The surface we are looking at is one face of a helix in a polymerase beta nucleotidyltransferase domain-containing protein from Pseudomonadota. It offers a tyrosine, small alanines and a methionine, edged by charged side chains, and a 92-residue minibinder covers it. Every structure and binding outcome here comes from prediction rather than measurement.

Here is the target: MPLDLRPDHLAMVMAILHRQVPDREVWAFGSRAKGGARRTSDLDLCVIGQTPLPYETAAHLRMDFSESDIPYTIDLVDWANTSPAFRRIIESERVVIKKPCG

And here is the starting binder: NREIRITKKIIKVLEQQIDILKNGSSKEVKKEGAKLMKKLEKLLKKIGAEEPIEFLKKQFDAAKDVEKSRKRLIIYFEVILDHFKKLLRRLQ

A model of the two together, with the target as the first chain:
Amino acid sequence: MPLDLRPDHLAMVMAILHRQVPDREVWAFGSRAKGGARRTSDLDLCVIGQTPLPYETAAHLRMDFSESDIPYTIDLVDWANTSPAFRRIIESERVVIKKPCG
Amino acid sequence: NREIRITKKIIKVLEQQIDILKNGSSKEVKKEGAKLMKKLEKLLKKIGAEEPIEFLKKQFDAAKDVEKSRKRLIIYFEVILDHFKKLLRRLQ
């Protein structure tokens, strides 16, 4: 299922993710991934990994997204901090948008 | 339970710090913000959460010019606030 996101917004998201978390896989989930998104819907992203993001990295991601021209909220979920039940939901909806850089 | 009570207190102190950063004068940020940092440090130590202490203290102490630092500090405190709100949800 294609991600319901403008190409220019996706490019901004990808630039931020490559800069701040080059080594992480990132999934989109929620309404923009599964369908039913509105123009103002959040973009739900999950950063994959066995260890939590360092606080500095999480802060830089938020800062970069807040400084972008994206008009809706980017909701960042840290896979390492999610419950098994929520992981199943995310997995069922996921669109892989970024692989780790080699 | 003790961890829930302390986590609720941590959230309250973080919200107070964010409020001062959003709404307070530079003098209030330096004075009242420093008091809140000490209170936060005590609470975080009680639950063994020393990494957030080091992160926030480093950023708060480095902010010589409060006016230039407000937006960045708000984001850093909000990241930590979000973490503890999620923790509280799991504990309950």

From the binder's third helix, E51, P52 and F55 gather around target Y55, joined by V79, I80 and H83 from the fourth. Binder R72, I75 and Y76 cover the stretch around target M63, and binder D82 forms a salt bridge with target R62. Each step mutates the best design so far, which we call the incumbent.

## Step 1: Lysine 58

After K58->L, the binder is predicted to hold on more loosely than the incumbent does. Binder K58, in the third helix, has no steady target contact, and the leucine variant cannot be placed reliably, so the contacts leave this loss unexplained.

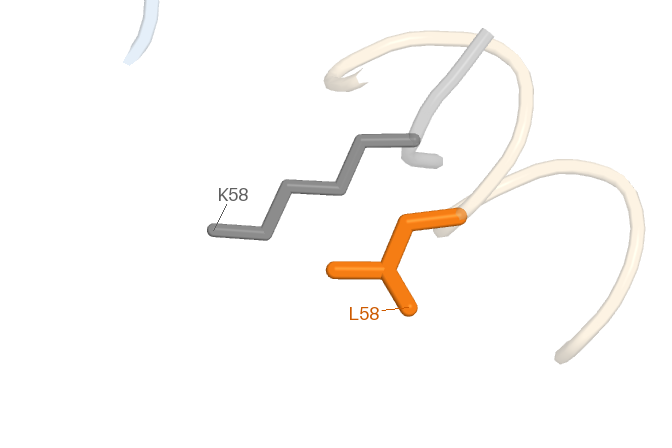
K58->L is shown with the old side chain gray and the new one orange; target residues, otherwise blue, are too distant to appear. These views use one predicted model apiece and draw its polar contacts as dashes; the description keeps to bonds found in a majority of the models.

## Step 2: Histidine 83

Next is H83->R, probably indistinguishable from the incumbent in predicted binding. The histidine rests against target Y55 and hydrogen-bonds to it. Arginine keeps the packing but trades that bond for one to the backbone of target L53, plus a salt bridge with target D78. The exchange seems even, and H83 stays.

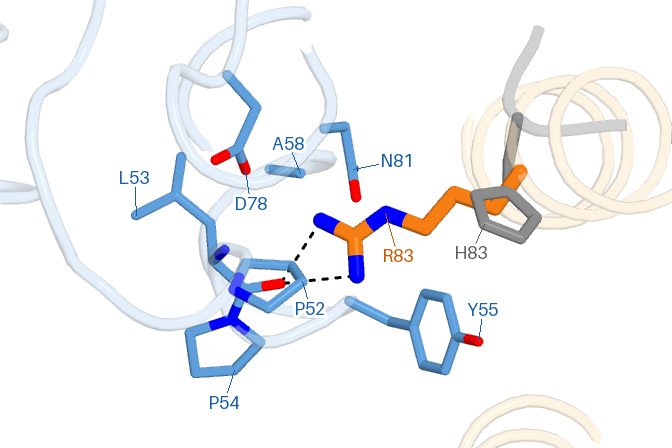
H83->R is shown with target P52, L53, P54, Y55, A58, D78 and N81.

## Step 3: Glutamate 51

Predicted binding after E51->M is weaker. The glutamate leans on target Y55, whereas the methionine variant finds no dependable placement. A greasier neighbour for that ring is apparently not enough.

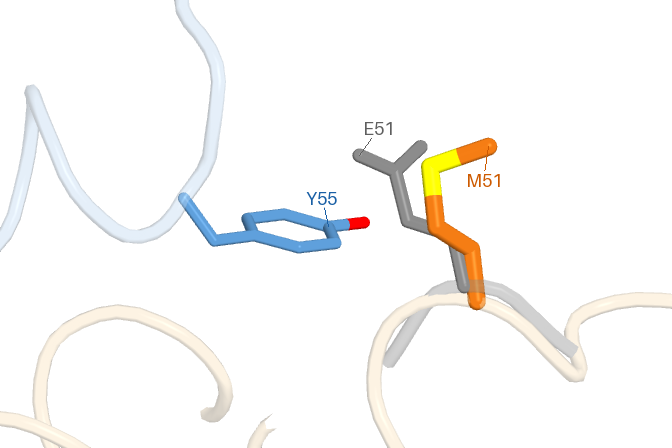
E51->M is overlaid on the earlier pose, beside target Y55.

## Step 4: Arginine 72

Per the model, R72->Y probably leaves recognition of the target intact. Both side chains lie against target M63, suggesting that an aromatic ring and arginine's hydrocarbon stem serve similarly here. We keep R72.

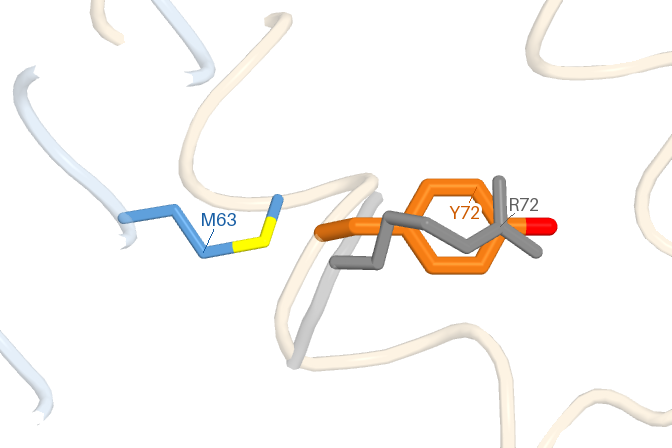
R72->Y appears beside target M63.

## Step 5: Phenylalanine 55

After F55->M, the binder is expected to hold on about as tightly as the incumbent. Methionine covers target Y55 and E56 as phenylalanine does, and binder Y76 gains a hydrogen bond to target H60. A flexible hydrophobic chain can apparently stand in for the ring, but F55 remains.

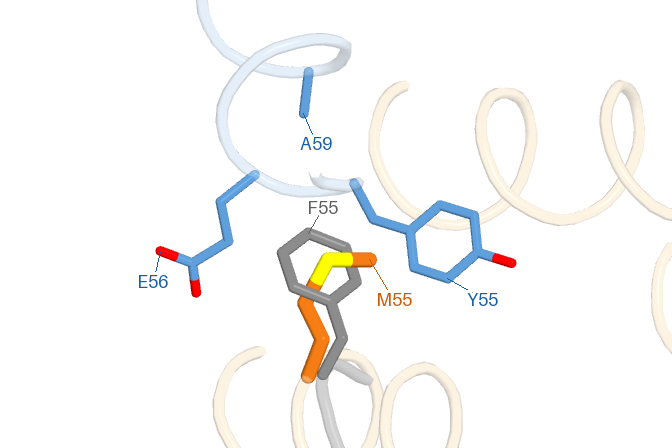
F55->M is shown with target Y55, E56 and A59.

## Step 6: Glutamate 51 again

Now E51->W, which is probably looser than the incumbent in the prediction. Tryptophan could in principle stack on target Y55, where glutamate rests, yet no convincing complex emerges. As with methionine, losing the charge or polarity may be the cost.

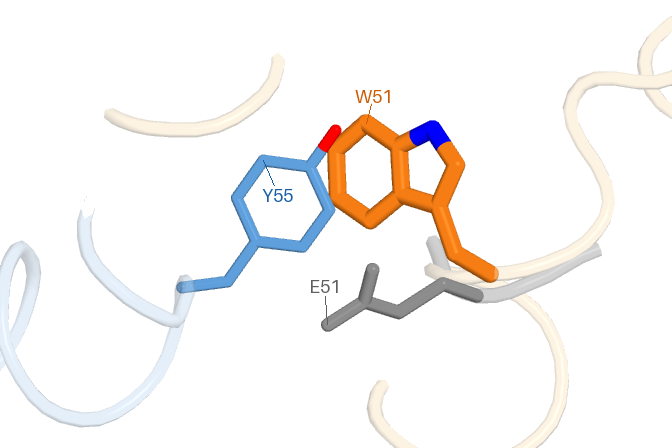
E51->W is laid onto the earlier pose, next to target Y55.

## Step 7: Tyrosine 76

Computed binding after Y76->W is weaker. The tyrosine lies across target A59 and M63; with tryptophan, the binder's position becomes uncertain. The larger ring may be hard to fit against the target helix.

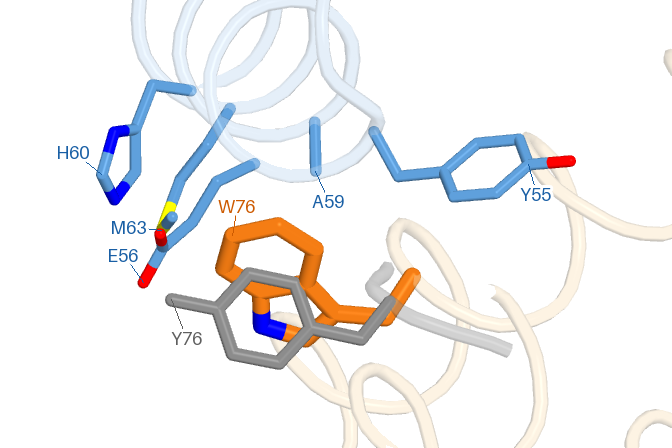
Y76->W appears with target Y55, E56, A59, H60 and M63.

## Step 8: Positions 76 and 79

Per the model, Y76->F + V79->K probably impairs recognition. Binder Y76 loses its hydroxyl, while V79, nestled among target Y55, A58, A59 and R62, becomes long and charged. No trustworthy pose results. Burying a lysine near an arginine is a plausible penalty, but we cannot separate the two mutations.

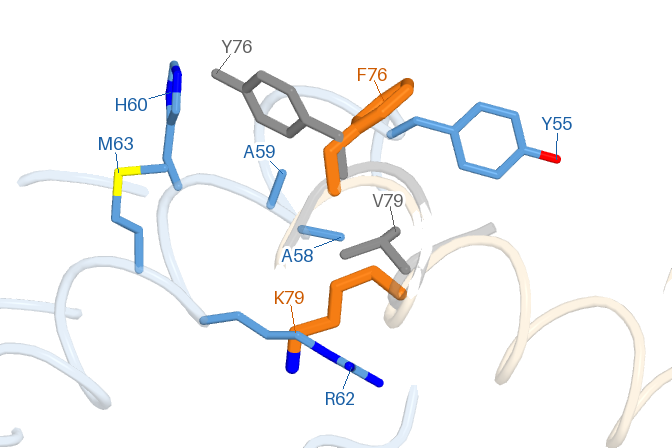
Y76->F + V79->K is overlaid on the earlier pose, with target Y55, A58, A59, H60, R62 and M63.

## Step 9: Positions 51 and 55

After E51->F + F55->V, the modelled grip is looser than the incumbent's. Both original residues touch target Y55, and the variant has no clear docking position. This fits the other hydrophobic replacements of binder E51, although the short valine could also leave target Y55 and E56 less covered.

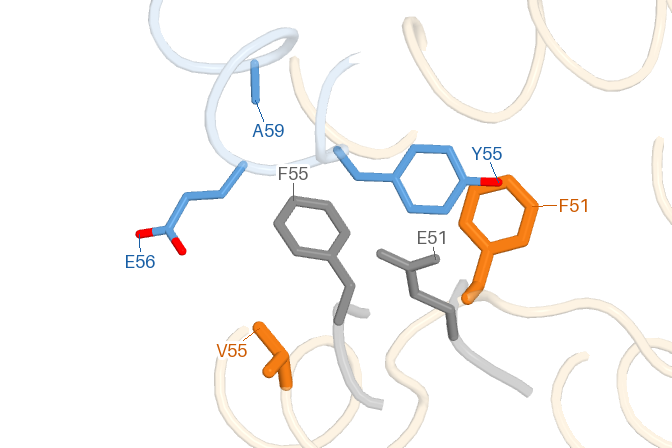
E51->F + F55->V is laid onto the earlier pose, with target Y55, E56 and A59.

## Step 10: Valine 79

Consider V79->L, probably looser than the incumbent according to the model. Leucine is just one carbon larger, yet the binder no longer docks with confidence. Valine faces target A58 and A59, whose tiny side chains allow helices to approach closely, so there may be no spare room.

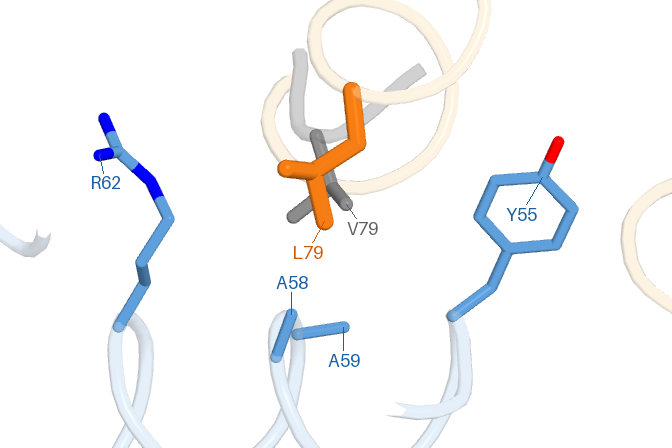
V79->L is shown among target Y55, A58, A59 and R62.

## Step 11: Positions 72 and 79

Predicted binding after R72->M + V79->M is weaker. The arginine's contact with target M63 and the valine's seat over the alanines give way to an uncertain pose. Crowding at binder position 79 would again fit, though either mutation could contribute. The starting design is still our incumbent.

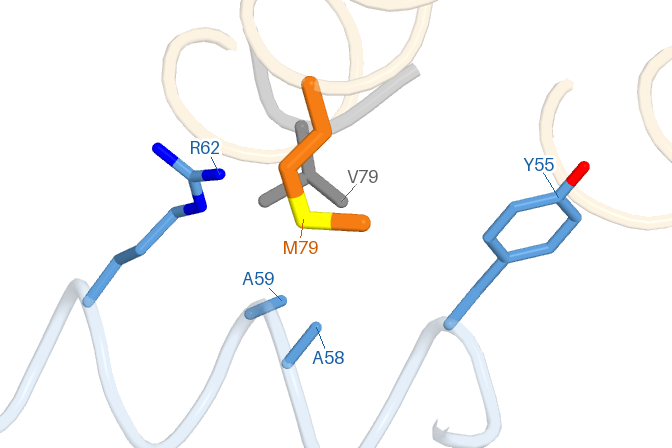
V79->M appears with target Y55, A58, A59 and R62.

## Step 12: Positions 52 and 84

Per the model, P52->A + F84->A probably enhances recognition. Binder A52 touches target Y55 as the proline does, and position 84 has no steady target contact either way, so the contacts do not explain the gain. Alanine may suit the binder's helices better, but neither mutation is tested alone. Both go forward.

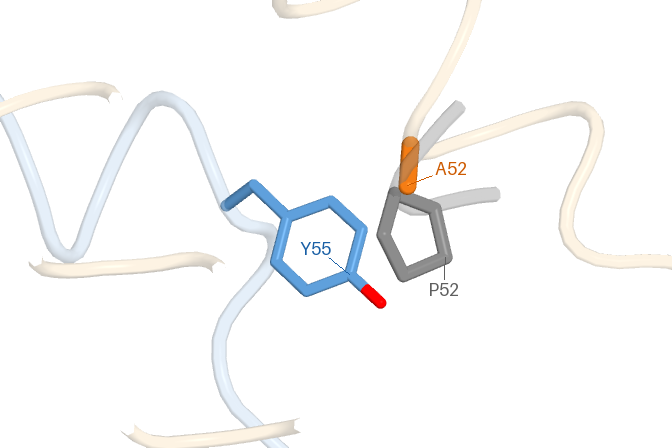
P52->A is shown beside target Y55.

## Step 13: Back to tyrosine 76

After Y76->T, the binder is predicted to hold on about as tightly as the new incumbent. Threonine gives up the tyrosine's packing against target A59 and M63. Elsewhere, binder F55, K58 and K71 pick up target A59, E56 and M63, respectively, while binder R72 leaves target M63 and binder V79 and D82 leave target R62. These shifts may cancel out, and Y76 stays.

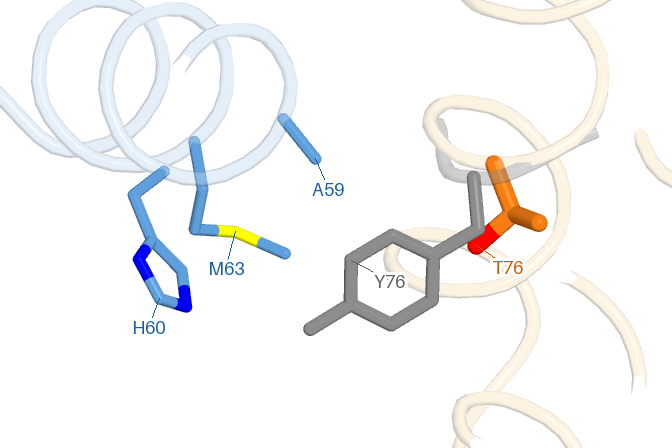
Y76->T appears with target A59, H60 and M63.

## Step 14: Glutamine 59

Next comes Q59->A, probably tighter than the incumbent in the prediction. Neither side chain at this third-helix position steadily touches the target. However, binder F55 gains target A59 and binder V79 loses target R62, hinting at an indirect adjustment of the helices. We carry it forward.

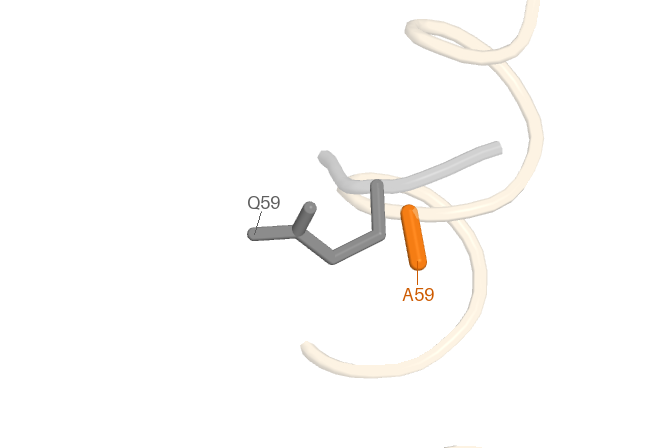
Q59->A is shown with no target residue near enough to draw.

## Step 15: Lysine 86

Computed binding after K86->A is far stronger. The lysine, on the fourth helix, only grazes N81 in a target loop. Alanine sits against that asparagine, and binder D82 now packs and hydrogen-bonds there too, while binder Y76 settles against target M63. Removing a long, charged chain plausibly lets the helix approach the loop. This becomes the incumbent.

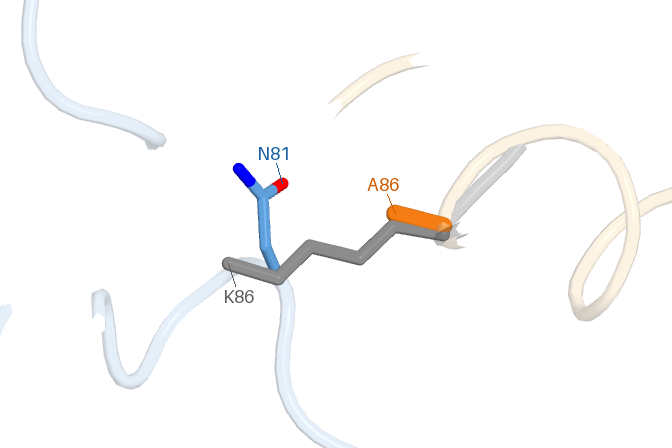
K86->A appears beside target N81, with the old binder laid onto the new pose.

## Step 16: Tyrosine 76 revisited

Per the model, Y76->K probably leaves recognition intact. Lysine keeps target A59 and swaps M63 packing for a salt bridge with target E56. Binder K71 reaches target M63 and E67, and binder D82 pairs with target R62. Against that, binder K58 loses its bridge to target E56, and binder F55 and R72 release target A59 and M63, respectively. With no apparent net gain, we retain Y76.

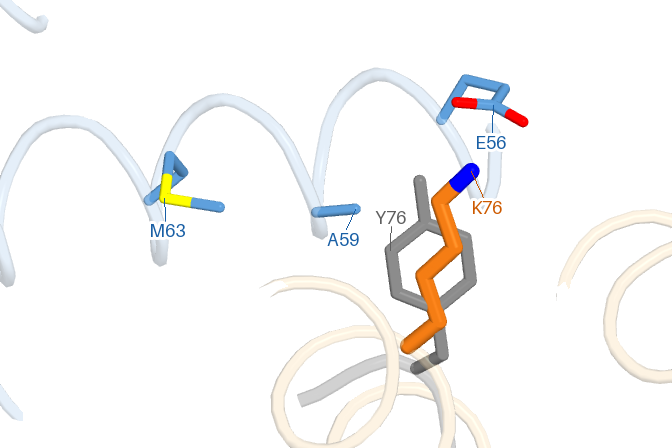
Y76->K is shown with target E56, A59 and M63.

## Step 17: Leucine 87

After L87->D, the binder is expected to hold on more tightly than the incumbent. Neither residue makes a lasting target contact, but binder H83 and R90 gain hydrogen bonds to the backbones of target L53 and A80, respectively, and binder K58 packs against target E56. Perhaps the aspartate helps orient its fourth-helix neighbours. We keep it.

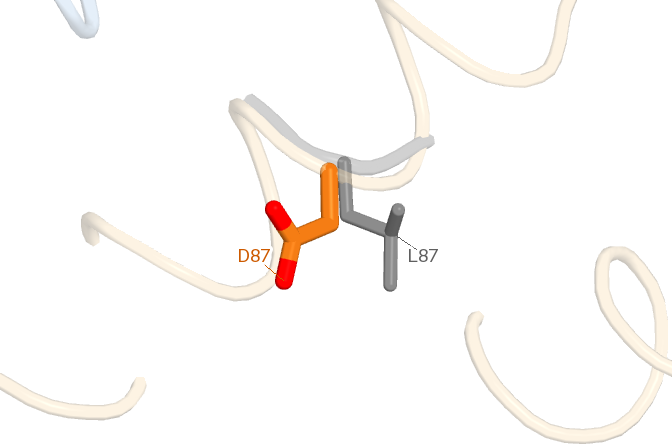
L87->D appears with no target residue close enough to draw.

## Step 18: Lysine 58 again

Now K58->L, probably indistinguishable from this incumbent in predicted binding. The lysine by now both packs against target E56 and forms a salt bridge with it; leucine keeps only the packing. The same mutation scores as a loss in the starting design, so its effect seems to depend on its surroundings. K58 stays.

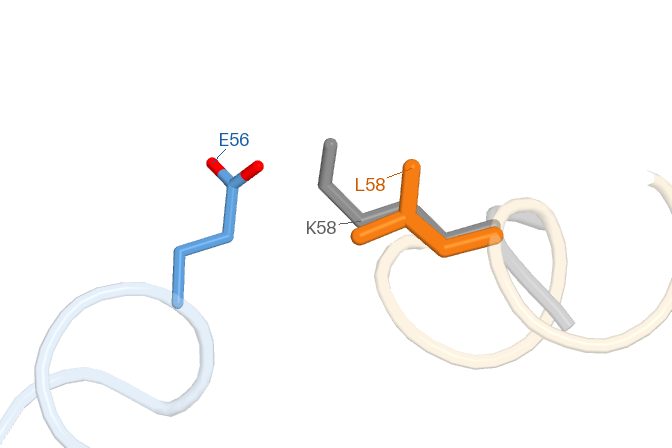
K58->L is shown beside target E56.

## What this target wants

The best design carries P52->A + Q59->A + F84->A + K86->A + L87->D. Its interface is confidently modelled, and its predicted binding is far stronger than at the start.

Here is its sequence: NREIRITKKIIKVLEQQIDILKNGSSKEVKKEGAKLMKKLEKLLKKIGAEEAIEFLKKAFDAAKDVEKSRKRLIIYFEVILDHAKADLRRLQ

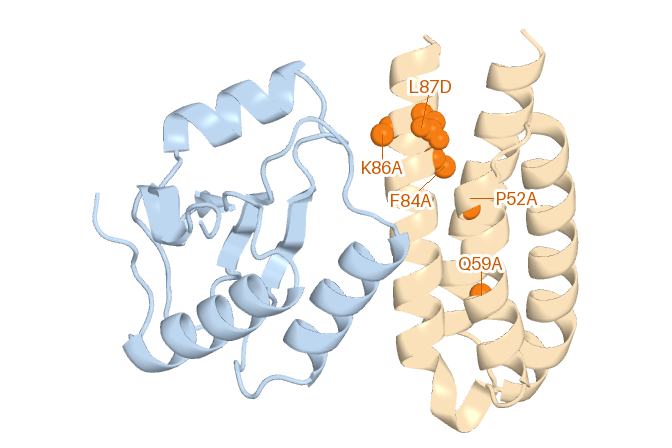
The whole final complex shows the target in pale blue and the binder in pale orange, with side chains changed from the start as orange spheres.

The predictions favor a close, largely hydrophobic fit along the target helix. Binder E51, A52, F55, V79, I80 and H83 surround target Y55, while binder I75 covers target A59, R62 and M63. Binder position 79 does best as a compact valine, 51 as glutamate, and 55 accepts phenylalanine or methionine. At the edges, binder K58 and E78 complement the charges of target E56 and R62.

They also favor reaching the target's N81 loop, with a small residue at binder position 86 and hydrogen bonds from binder D82, R89 and R90. Away from direct contact, binder A59 and D87 appear to help indirectly.

They disfavor hydrophobic replacements at binder position 51, longer side chains at 79, and tryptophan at the otherwise tolerant 76. And a new salt bridge, as at binder positions 76 and 83, does not by itself promise tighter predicted binding.